Scientist: A glutamate sits between a valine and a leucine on one strand of our target, an alpha/beta hydrolase fold-3 domain-containing protein from Paracoccaceae.

The target sequence is: MRPSQGRRTKLHQFLGHDPVAQAIVGPKLLAGDSAGANLAASVSATRDDIIGQMLIYGSFGRDHTLPSYARHAFAPMLTLADMEFYGAMRFDGGMPARDVTAVPLDAEAFGDLPPTVLFSAEADPLASDSVEYAARLAEAGVPVELTEEPGMVHGYLRARHMSKGARASFARMIKALEGLAAQDGDQ

The starting nanobody is: EVQLQASGGGLVQAGGSLRLSCAASGRTSGTIATAWFRQAPGKEREFVTAIGRFTGTTSYTDSVKGRFTISRDNAKNTVYLEMNSLKPEDTAVYYCATSRKPPSRLVRREDYYDYWGQGTQVTVSS

Predicted complex (target, then binder):
Amino acid sequence: MRPSQGRRTKLHQFLGHDPVAQAIVGPKLLAGDSAGANLAASVSATRDDIIGQMLIYGSFGRDHTLPSYARHAFAPMLTLADMEFYGAMRFDGGMPARDVTAVPLDAEAFGDLPPTVLFSAEADPLASDSVEYAARLAEAGVPVELTEEPGMVHGYLRARHMSKGARASFARMIKALEGLAAQDGDQ
Amino acid sequence: EVQLQASGGGLVQAGGSLRLSCAASGRTSGTIATAWFRQAPGKEREFVTAIGRFTGTTSYTDSVKGRFTISRDNAKNTVYLEMNSLKPEDTAVYYCATSRKPPSRLVRREDYYDYWGQGTQVTVSS
């Protein structure tokens, strides 16, 4: 419960296709959910002043053959067809061959990315993107925590934050932001 | 390299309490999960509890739930194990360990952890 000395959280909102606002904690912390997590990861890849990122059920890659896409192709809140439709609209003419600002998993190296906390929802075609992103970060020696939330669907933070499961996940997110902020004191 | 210093062990009567500390030094910035394991005489080392660095998410083996509490002080780079209602079967050498790997259900496995401290002896008398 101890606040960071001399710091205040600044809320930076990244608006995606979802109407729910994303939050950015502090001048050097980024946070986002869904499309906002994609944006937060992209910004982290292009700047050197981001000290931490929290990415919630985000889209990070172009490989829709990963297990969750098939396993949850018809998930309640987001389907594989929805993802393909949004991709077609966003990347008119197809995805670019390499673009770390749109597809964070296209990065050539992950070692300079900031410490990262990921949350994924079990019943979500995007769940495997978080697993893959975490694996690439870990392989590069970047501190990363992935929490896979059982029983949750895509968007659960915004549509279900009144449920016990969603509230518990939100509590873990608050602690994660505090933990990411506290790492400045270690240097 | 991460170095871990476990301390706080000792002799205590059944029903008593102890607080173990695991102080980390060196290159701690990449560590993600910290756990306590214990090894009783003649037995294999077993998982006791773990805590995630950023989320504070905890895991406990069933035999210690409700009696043991793990916590982390990020400012001191120290993880604590509060042990209450101690029983003779809690007698063991307690080891702390930390990992750079992302937390997963493997957090209970010894081979998940990259760095191990020297143990601290806990003895609970009848």

Colleague: Every structure and outcome here is a model's prediction, untested by experiment. Numbering is sequential along each chain, not an antibody scheme. Each trial changes the binder and is compared with the parent, the best design so far. The start has no reliably modelled pose.

Scientist: In the model, do methionine in place of Gly30, in CDR1, and serine in place of Thr55, in CDR2, tighten or loosen the complex?

Colleague: They are predicted to loosen it. Neither design docks convincingly, so contacts cannot say why.

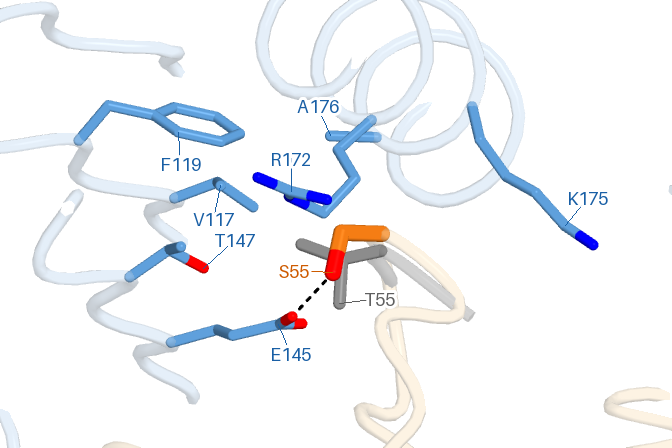
Serine in place of Thr55 near target Val117, Phe119 and Glu145, with the old side chain gray, the new orange and the target blue. Here and below, any dashes link polar atoms that lie close in one sampled model; a bond that most other predictions lack is treated as absent in the text.

Scientist: Rate valine in place of Ile32, in CDR1, with methionine in place of Thr55.

Colleague: Harmful, the model suggests. One side chain shrinks and the other loses its hydroxyl, but there is still no dependable pose to interpret.

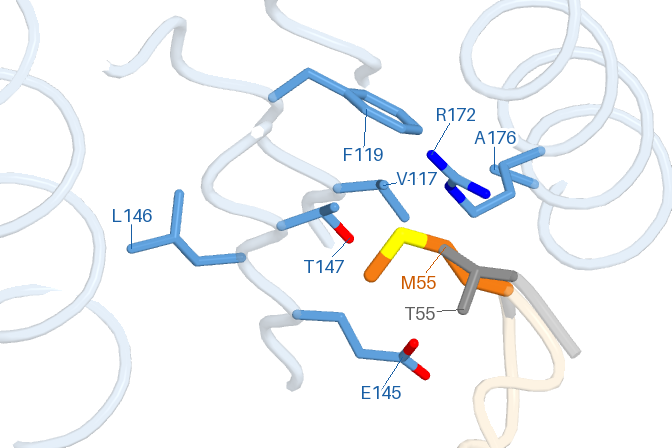
Methionine in place of Thr55 near target Phe119, Glu145 and Thr147.

Scientist: Can I order isoleucine in place of Arg53 and proline in place of Thr57, both in CDR2, without losing binding?

Colleague: No, predicted binding drops. The loop loses a charge and gains a backbone constraint, though the uncertain pose leaves the cause open.

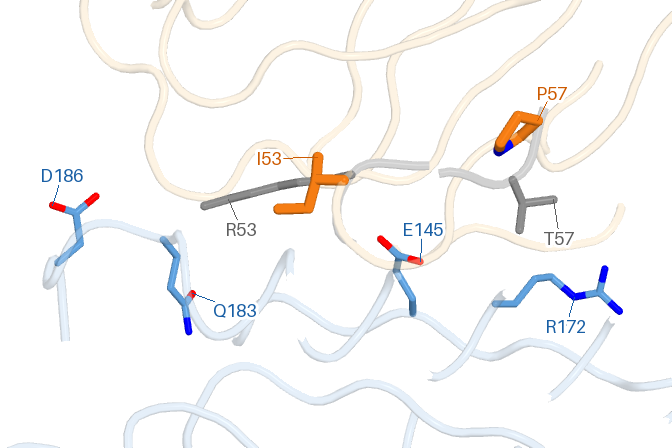
Isoleucine in place of Arg53 and proline in place of Thr57 near target Glu145, Arg172 and Asp186.

Scientist: Does valine in place of Ile32, now with aspartate in place of Ser104 in CDR3, tighten or loosen things?

Colleague: The modelled complex tightens, and this becomes the parent. A credible pose appears, with Val32 against the target's Pro143, a natural nonpolar pairing. Asp104 makes no lasting contact, but neither change is tested alone, so the credit stays shared.

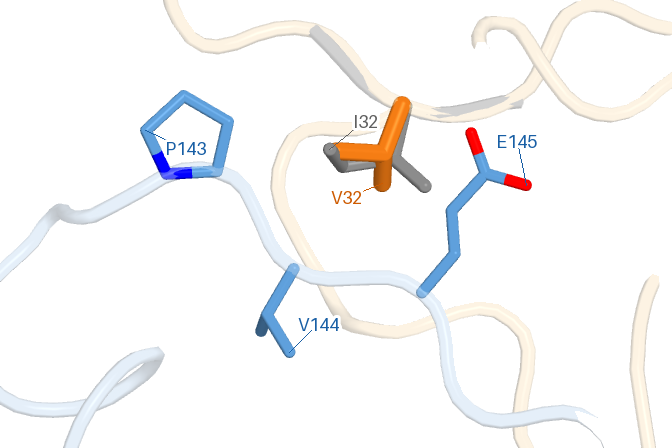
Valine in place of Ile32 near target Pro143, Val144 and Glu145.

Scientist: How do you rate aspartate in place of Ser29, in CDR1, with serine in place of Thr55?

Colleague: Very harmful, by prediction. In the parent, Ser29 only grazes the target's Pro143, while Thr55 rests on Glu145, the strand's glutamate, hydrogen-bonding to it through backbone and side chain. The variant loses that pose. Serine keeps the hydroxyl, so the missing methyl or the new charge at 29 may be responsible.

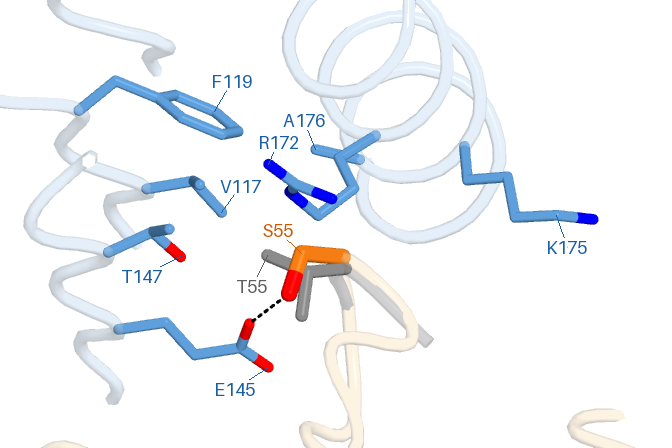
Serine in place of Thr55 near target Val117, Glu145 and Thr147.

Scientist: Could I safely order valine in place of Ser29 with phenylalanine in place of Thr55?

Colleague: No, predicted binding falls sharply and the pose dissolves. Phenylalanine cannot reproduce threonine's side-chain hydrogen bond to the target's Glu145, a plausible cost, though valine may contribute.

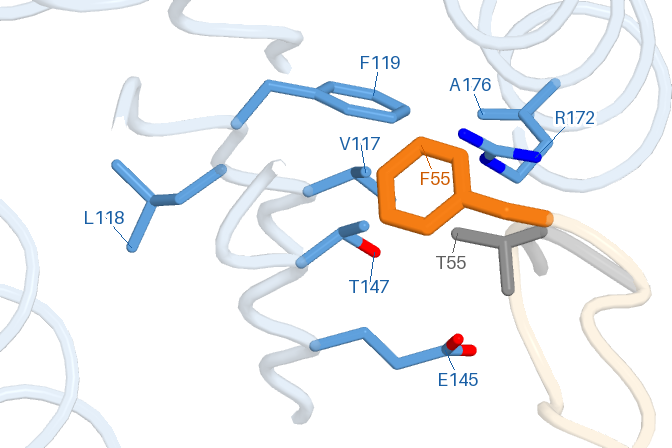
Phenylalanine in place of Thr55, laid onto the parent's pose, near target Val117, Phe119 and Glu145.

Scientist: Tighter or looser with arginine in place of Ser29 and glutamine in place of Gly56, in CDR2?

Colleague: Tighter in the model, and both carry forward. Arg29 reaches the target's Asp186. Where glycine only brushed the target's Lys175, Gln56 lies against it and hydrogen-bonds to its backbone. The longer reach of either may help. Meanwhile, binder Phe54 trades Gly179 for Gln183, and Arg53 loses a backbone hydrogen bond to Glu145.

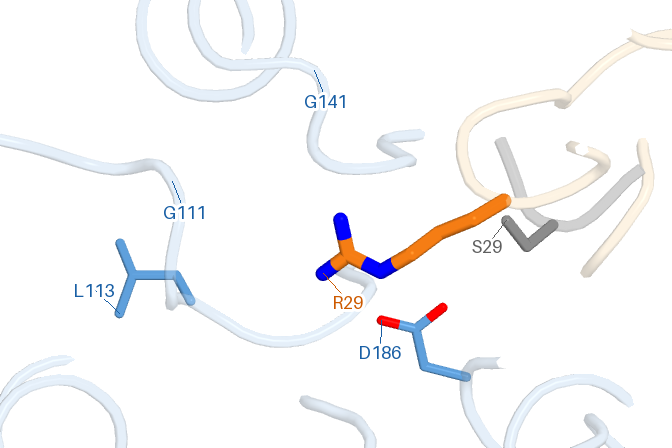
Arginine in place of Ser29 near target Leu113, Gly141 and Asp186.

Scientist: Rate serine in place of Arg53 with phenylalanine in place of Pro102, in CDR3.

Colleague: Most likely harmful. Position 53 hardly meets the target's Glu145 either way. Pro102 nestles against the target's Ala138 and Val144, whereas phenylalanine lies on Glu145 instead, perhaps too bulky for that spot. The binder shifts: Phe54 gains Gly179 and a backbone bond with Ala176 but leaves Pro115 and Gln183, and Asn74 leaves Ala182.

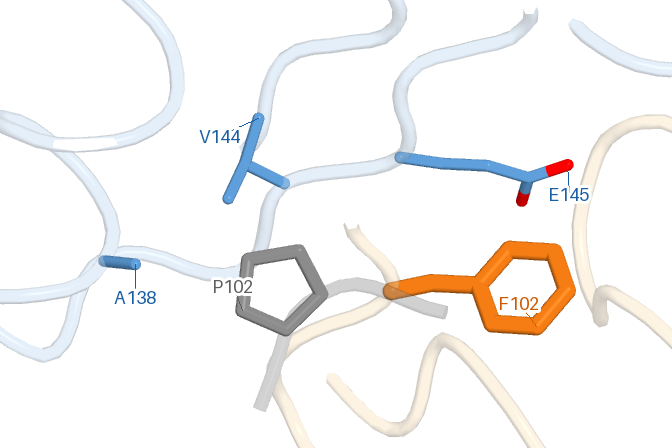
Phenylalanine in place of Pro102 near target Ala138, Val144 and Glu145.

Scientist: Can I order asparagine in place of Phe54, in CDR2, without worrying?

Colleague: No, expect much weaker binding, with no trustworthy pose. The parent's ring sits among the target's Pro115, Val117, Pro143, Glu145, Leu180 and Gln183, while its backbone hydrogen-bonds to Glu145. A small polar amide presumably cannot fill that largely hydrophobic pocket.

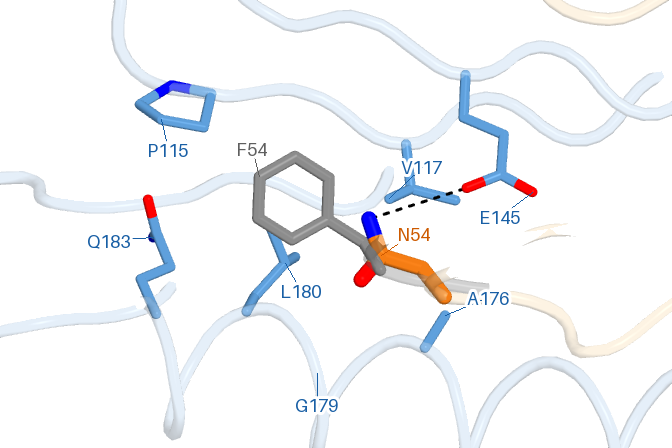
Asparagine in place of Phe54 near target Pro115, Val117 and Leu180.

Scientist: Does leucine in place of Phe54 tighten or loosen the complex?

Colleague: It loosens the modelled complex greatly, and the pose goes again. Leucine is hydrophobic too, so the pocket seems to need the ring's size and flat shape as well.

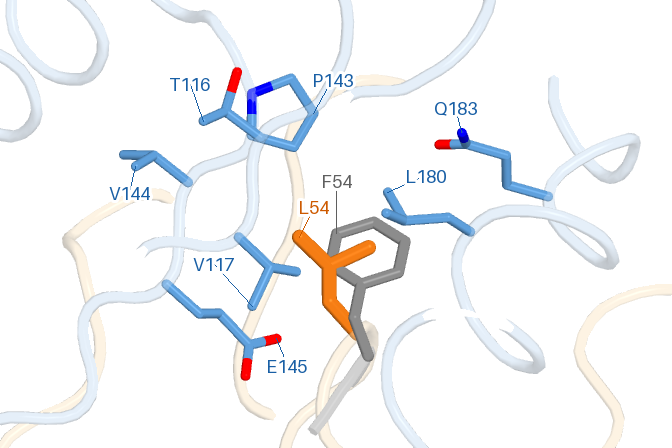
Leucine in place of Phe54 near target Val117, Pro143 and Leu180.

Scientist: Your rating for histidine in place of Val32?

Colleague: Severely harmful, according to the prediction. Valine fits against the target's Pro143 and Glu145, and with histidine no settled pose remains. A larger, polar ring probably suits that close contact poorly.

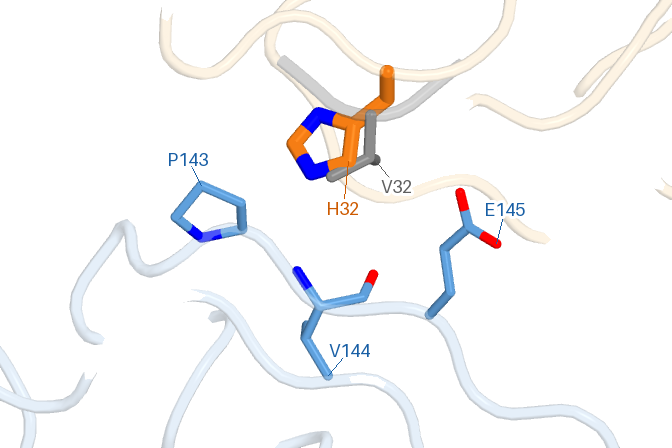
Histidine in place of Val32 near target Pro143, Val144 and Glu145.

Scientist: Is it safe to order aspartate in place of Val32 with methionine in place of Phe54?

Colleague: No, computed binding drops steeply, and the docking becomes unreliable. Aspartate would put a negative charge beside the target's Glu145, and methionine removes the ring from the pocket. Either could be enough.

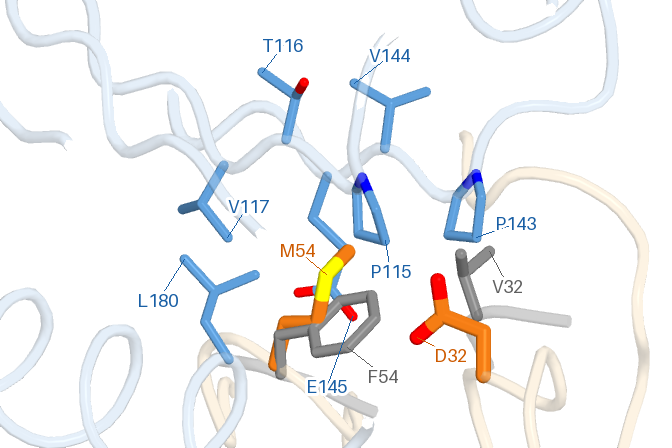
Aspartate in place of Val32 and methionine in place of Phe54 near target Val117, Pro143 and Glu145.

Scientist: Do methionine in place of Gly30 and histidine in place of Thr55 tighten or loosen it?

Colleague: They loosen it, in the model. Met30 leans on the target's Pro143, which glycine only skimmed, but His55 gives up threonine's hydrogen bonds to Glu145 and rests on Lys175. As the pose moves, binder Phe54 and Asn74 gain Gly179, Phe54 loses Pro115 and Gln183, and Pro102 loses Ala138. The added packing apparently cannot offset those losses.

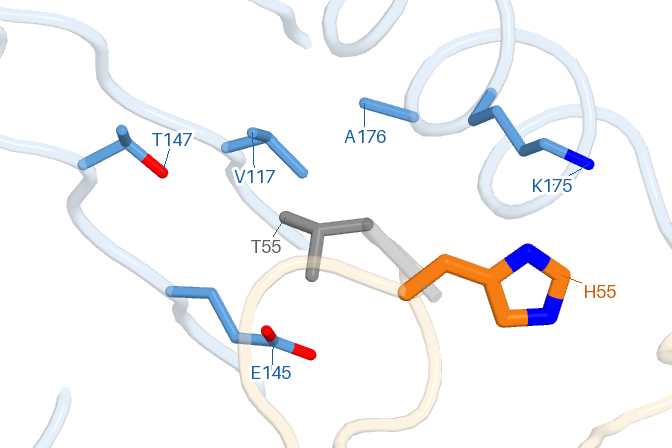
Histidine in place of Thr55 near target Glu145, Thr147 and Lys175.

Scientist: Rate arginine in place of Gly52, in CDR2, with serine in place of Arg100 and proline in place of Arg108, in CDR3.

Colleague: Beneficial, most likely, and all three enter the parent. Glycine scarcely reaches the target's Glu145, but Arg52 lies along it and hydrogen-bonds to Thr147 and the backbone of Leu146. Binder Arg53 regains its bond to Glu145 and Phe54 regains Gly179, although Thr55 loses its packing on Glu145. Positions 100 and 108 have no stable contact before or after, so Arg52 is the likeliest contributor, though it is not isolated.

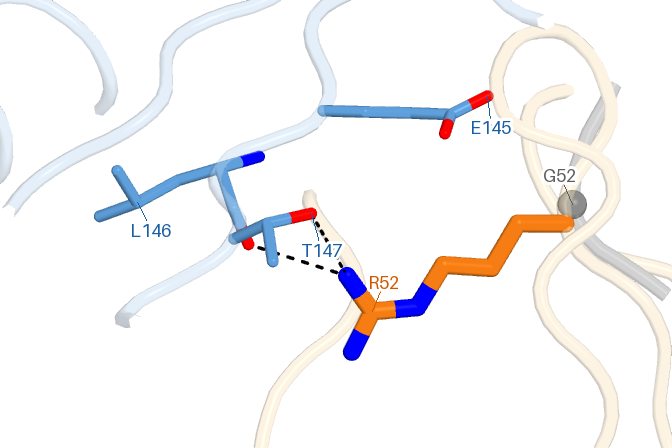
Arginine in place of Gly52 near target Glu145, Leu146 and Thr147.

Scientist: Can I order serine in place of Pro103, in CDR3, without losing binding?

Colleague: Yes, predicted binding improves greatly, and this is the new parent. Proline rests on the target's Glu145, whereas serine hydrogen-bonds to Glu148. Neighboring Pro102 gains Ala134 and a backbone-to-backbone hydrogen bond with Leu146, and Gln56 recovers its bond to Lys175. Removing proline's constraint may let the loop settle along the target's strand.

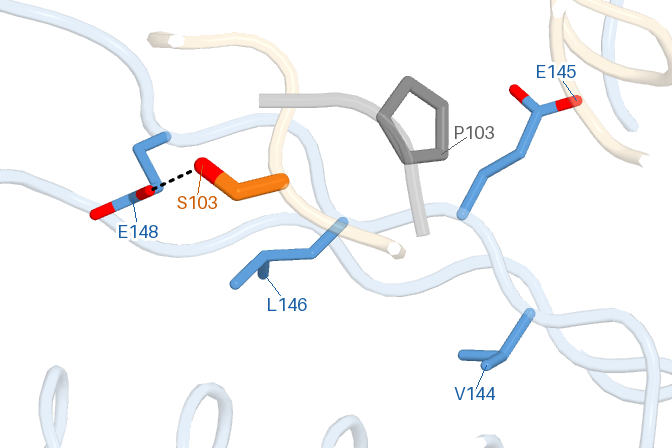
Serine in place of Pro103 near target Glu145, Leu146 and Glu148.

Scientist: Tighter or looser with serine in place of Arg52 and lysine in place of Asp104?

Colleague: Much looser, the model says, so the parent stays. Ser52 hydrogen-bonds to the target's Glu145 but lacks the salt bridge Arg52 makes there in this parent, and its bonds to Leu146 and Thr147. Lys104 touches Val131 and replaces an awkward like-charge approach to Glu148 with a salt bridge. Yet it forfeits Asp104's packing on Thr147 and bonds to the backbone of Leu146 and Glu148. Binder Arg29 and Val32 also lose contacts, while Phe54 gains a backbone bond with Ala176. The hydrogen-bond network seems worth more than the new charge pair.

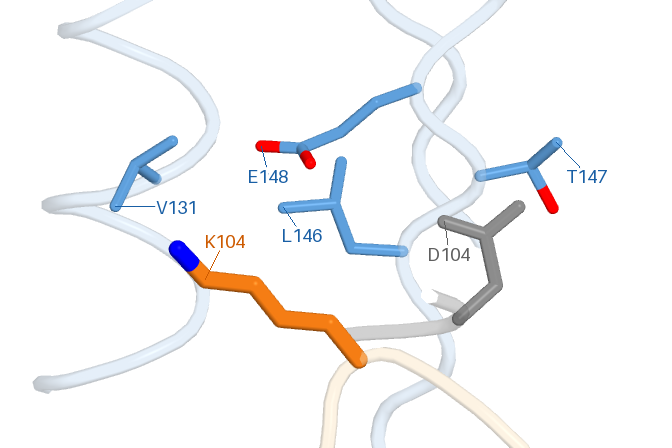
Lysine in place of Asp104 near target Val131, Thr147 and Glu148.

Scientist: Which design is best overall?

Colleague: The one that introduces Ser103, also carrying Arg29, Val32, Arg52, Gln56, Ser100, Asp104 and Pro108. It is predicted to bind far better than the start, with a confidently modelled interface.

Its sequence is: EVQLQASGGGLVQAGGSLRLSCAASGRTRGTVATAWFRQAPGKEREFVTAIRRFTQTTSYTDSVKGRFTISRDNAKNTVYLEMNSLKPEDTAVYYCATSSKPSDRLVPREDYYDYWGQGTQVTVSS

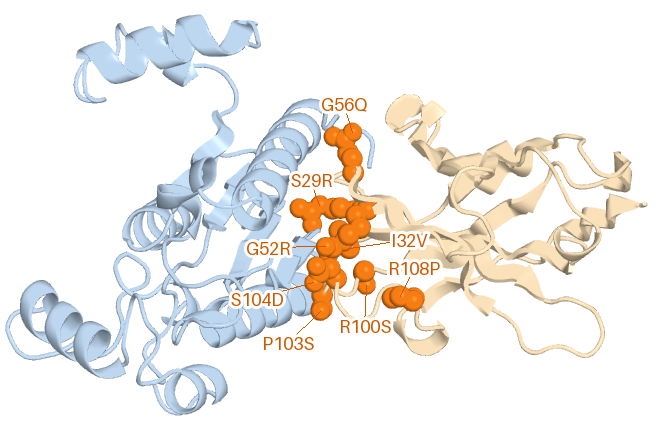
The whole final complex, target pale blue and binder pale orange, with side chains that differ from the start as orange spheres.

Scientist: So what does this target want from a binder?

Colleague: The predictions favor gripping its strand from Pro143 to Glu148. They favor an aromatic ring at binder position 54 for the hydrophobic pocket, and compact nonpolar side chains at 32 and 102. Around the target's Glu145, they favor arginine at 52, threonine at 55 and backbone hydrogen bonds from 53 through 55. In CDR3, serine at 103 and aspartate at 104 follow the strand, while Arg105 forms a salt bridge with the target's Glu148. Long polar side chains at 29 and 56 reach the margins.

The clearest things to avoid are asparagine or leucine at 54, histidine at 32 and proline at 103. Replacing Thr55, or trading strand hydrogen bonds for a charge pair, also looks unfavorable, though that evidence comes only from combined changes.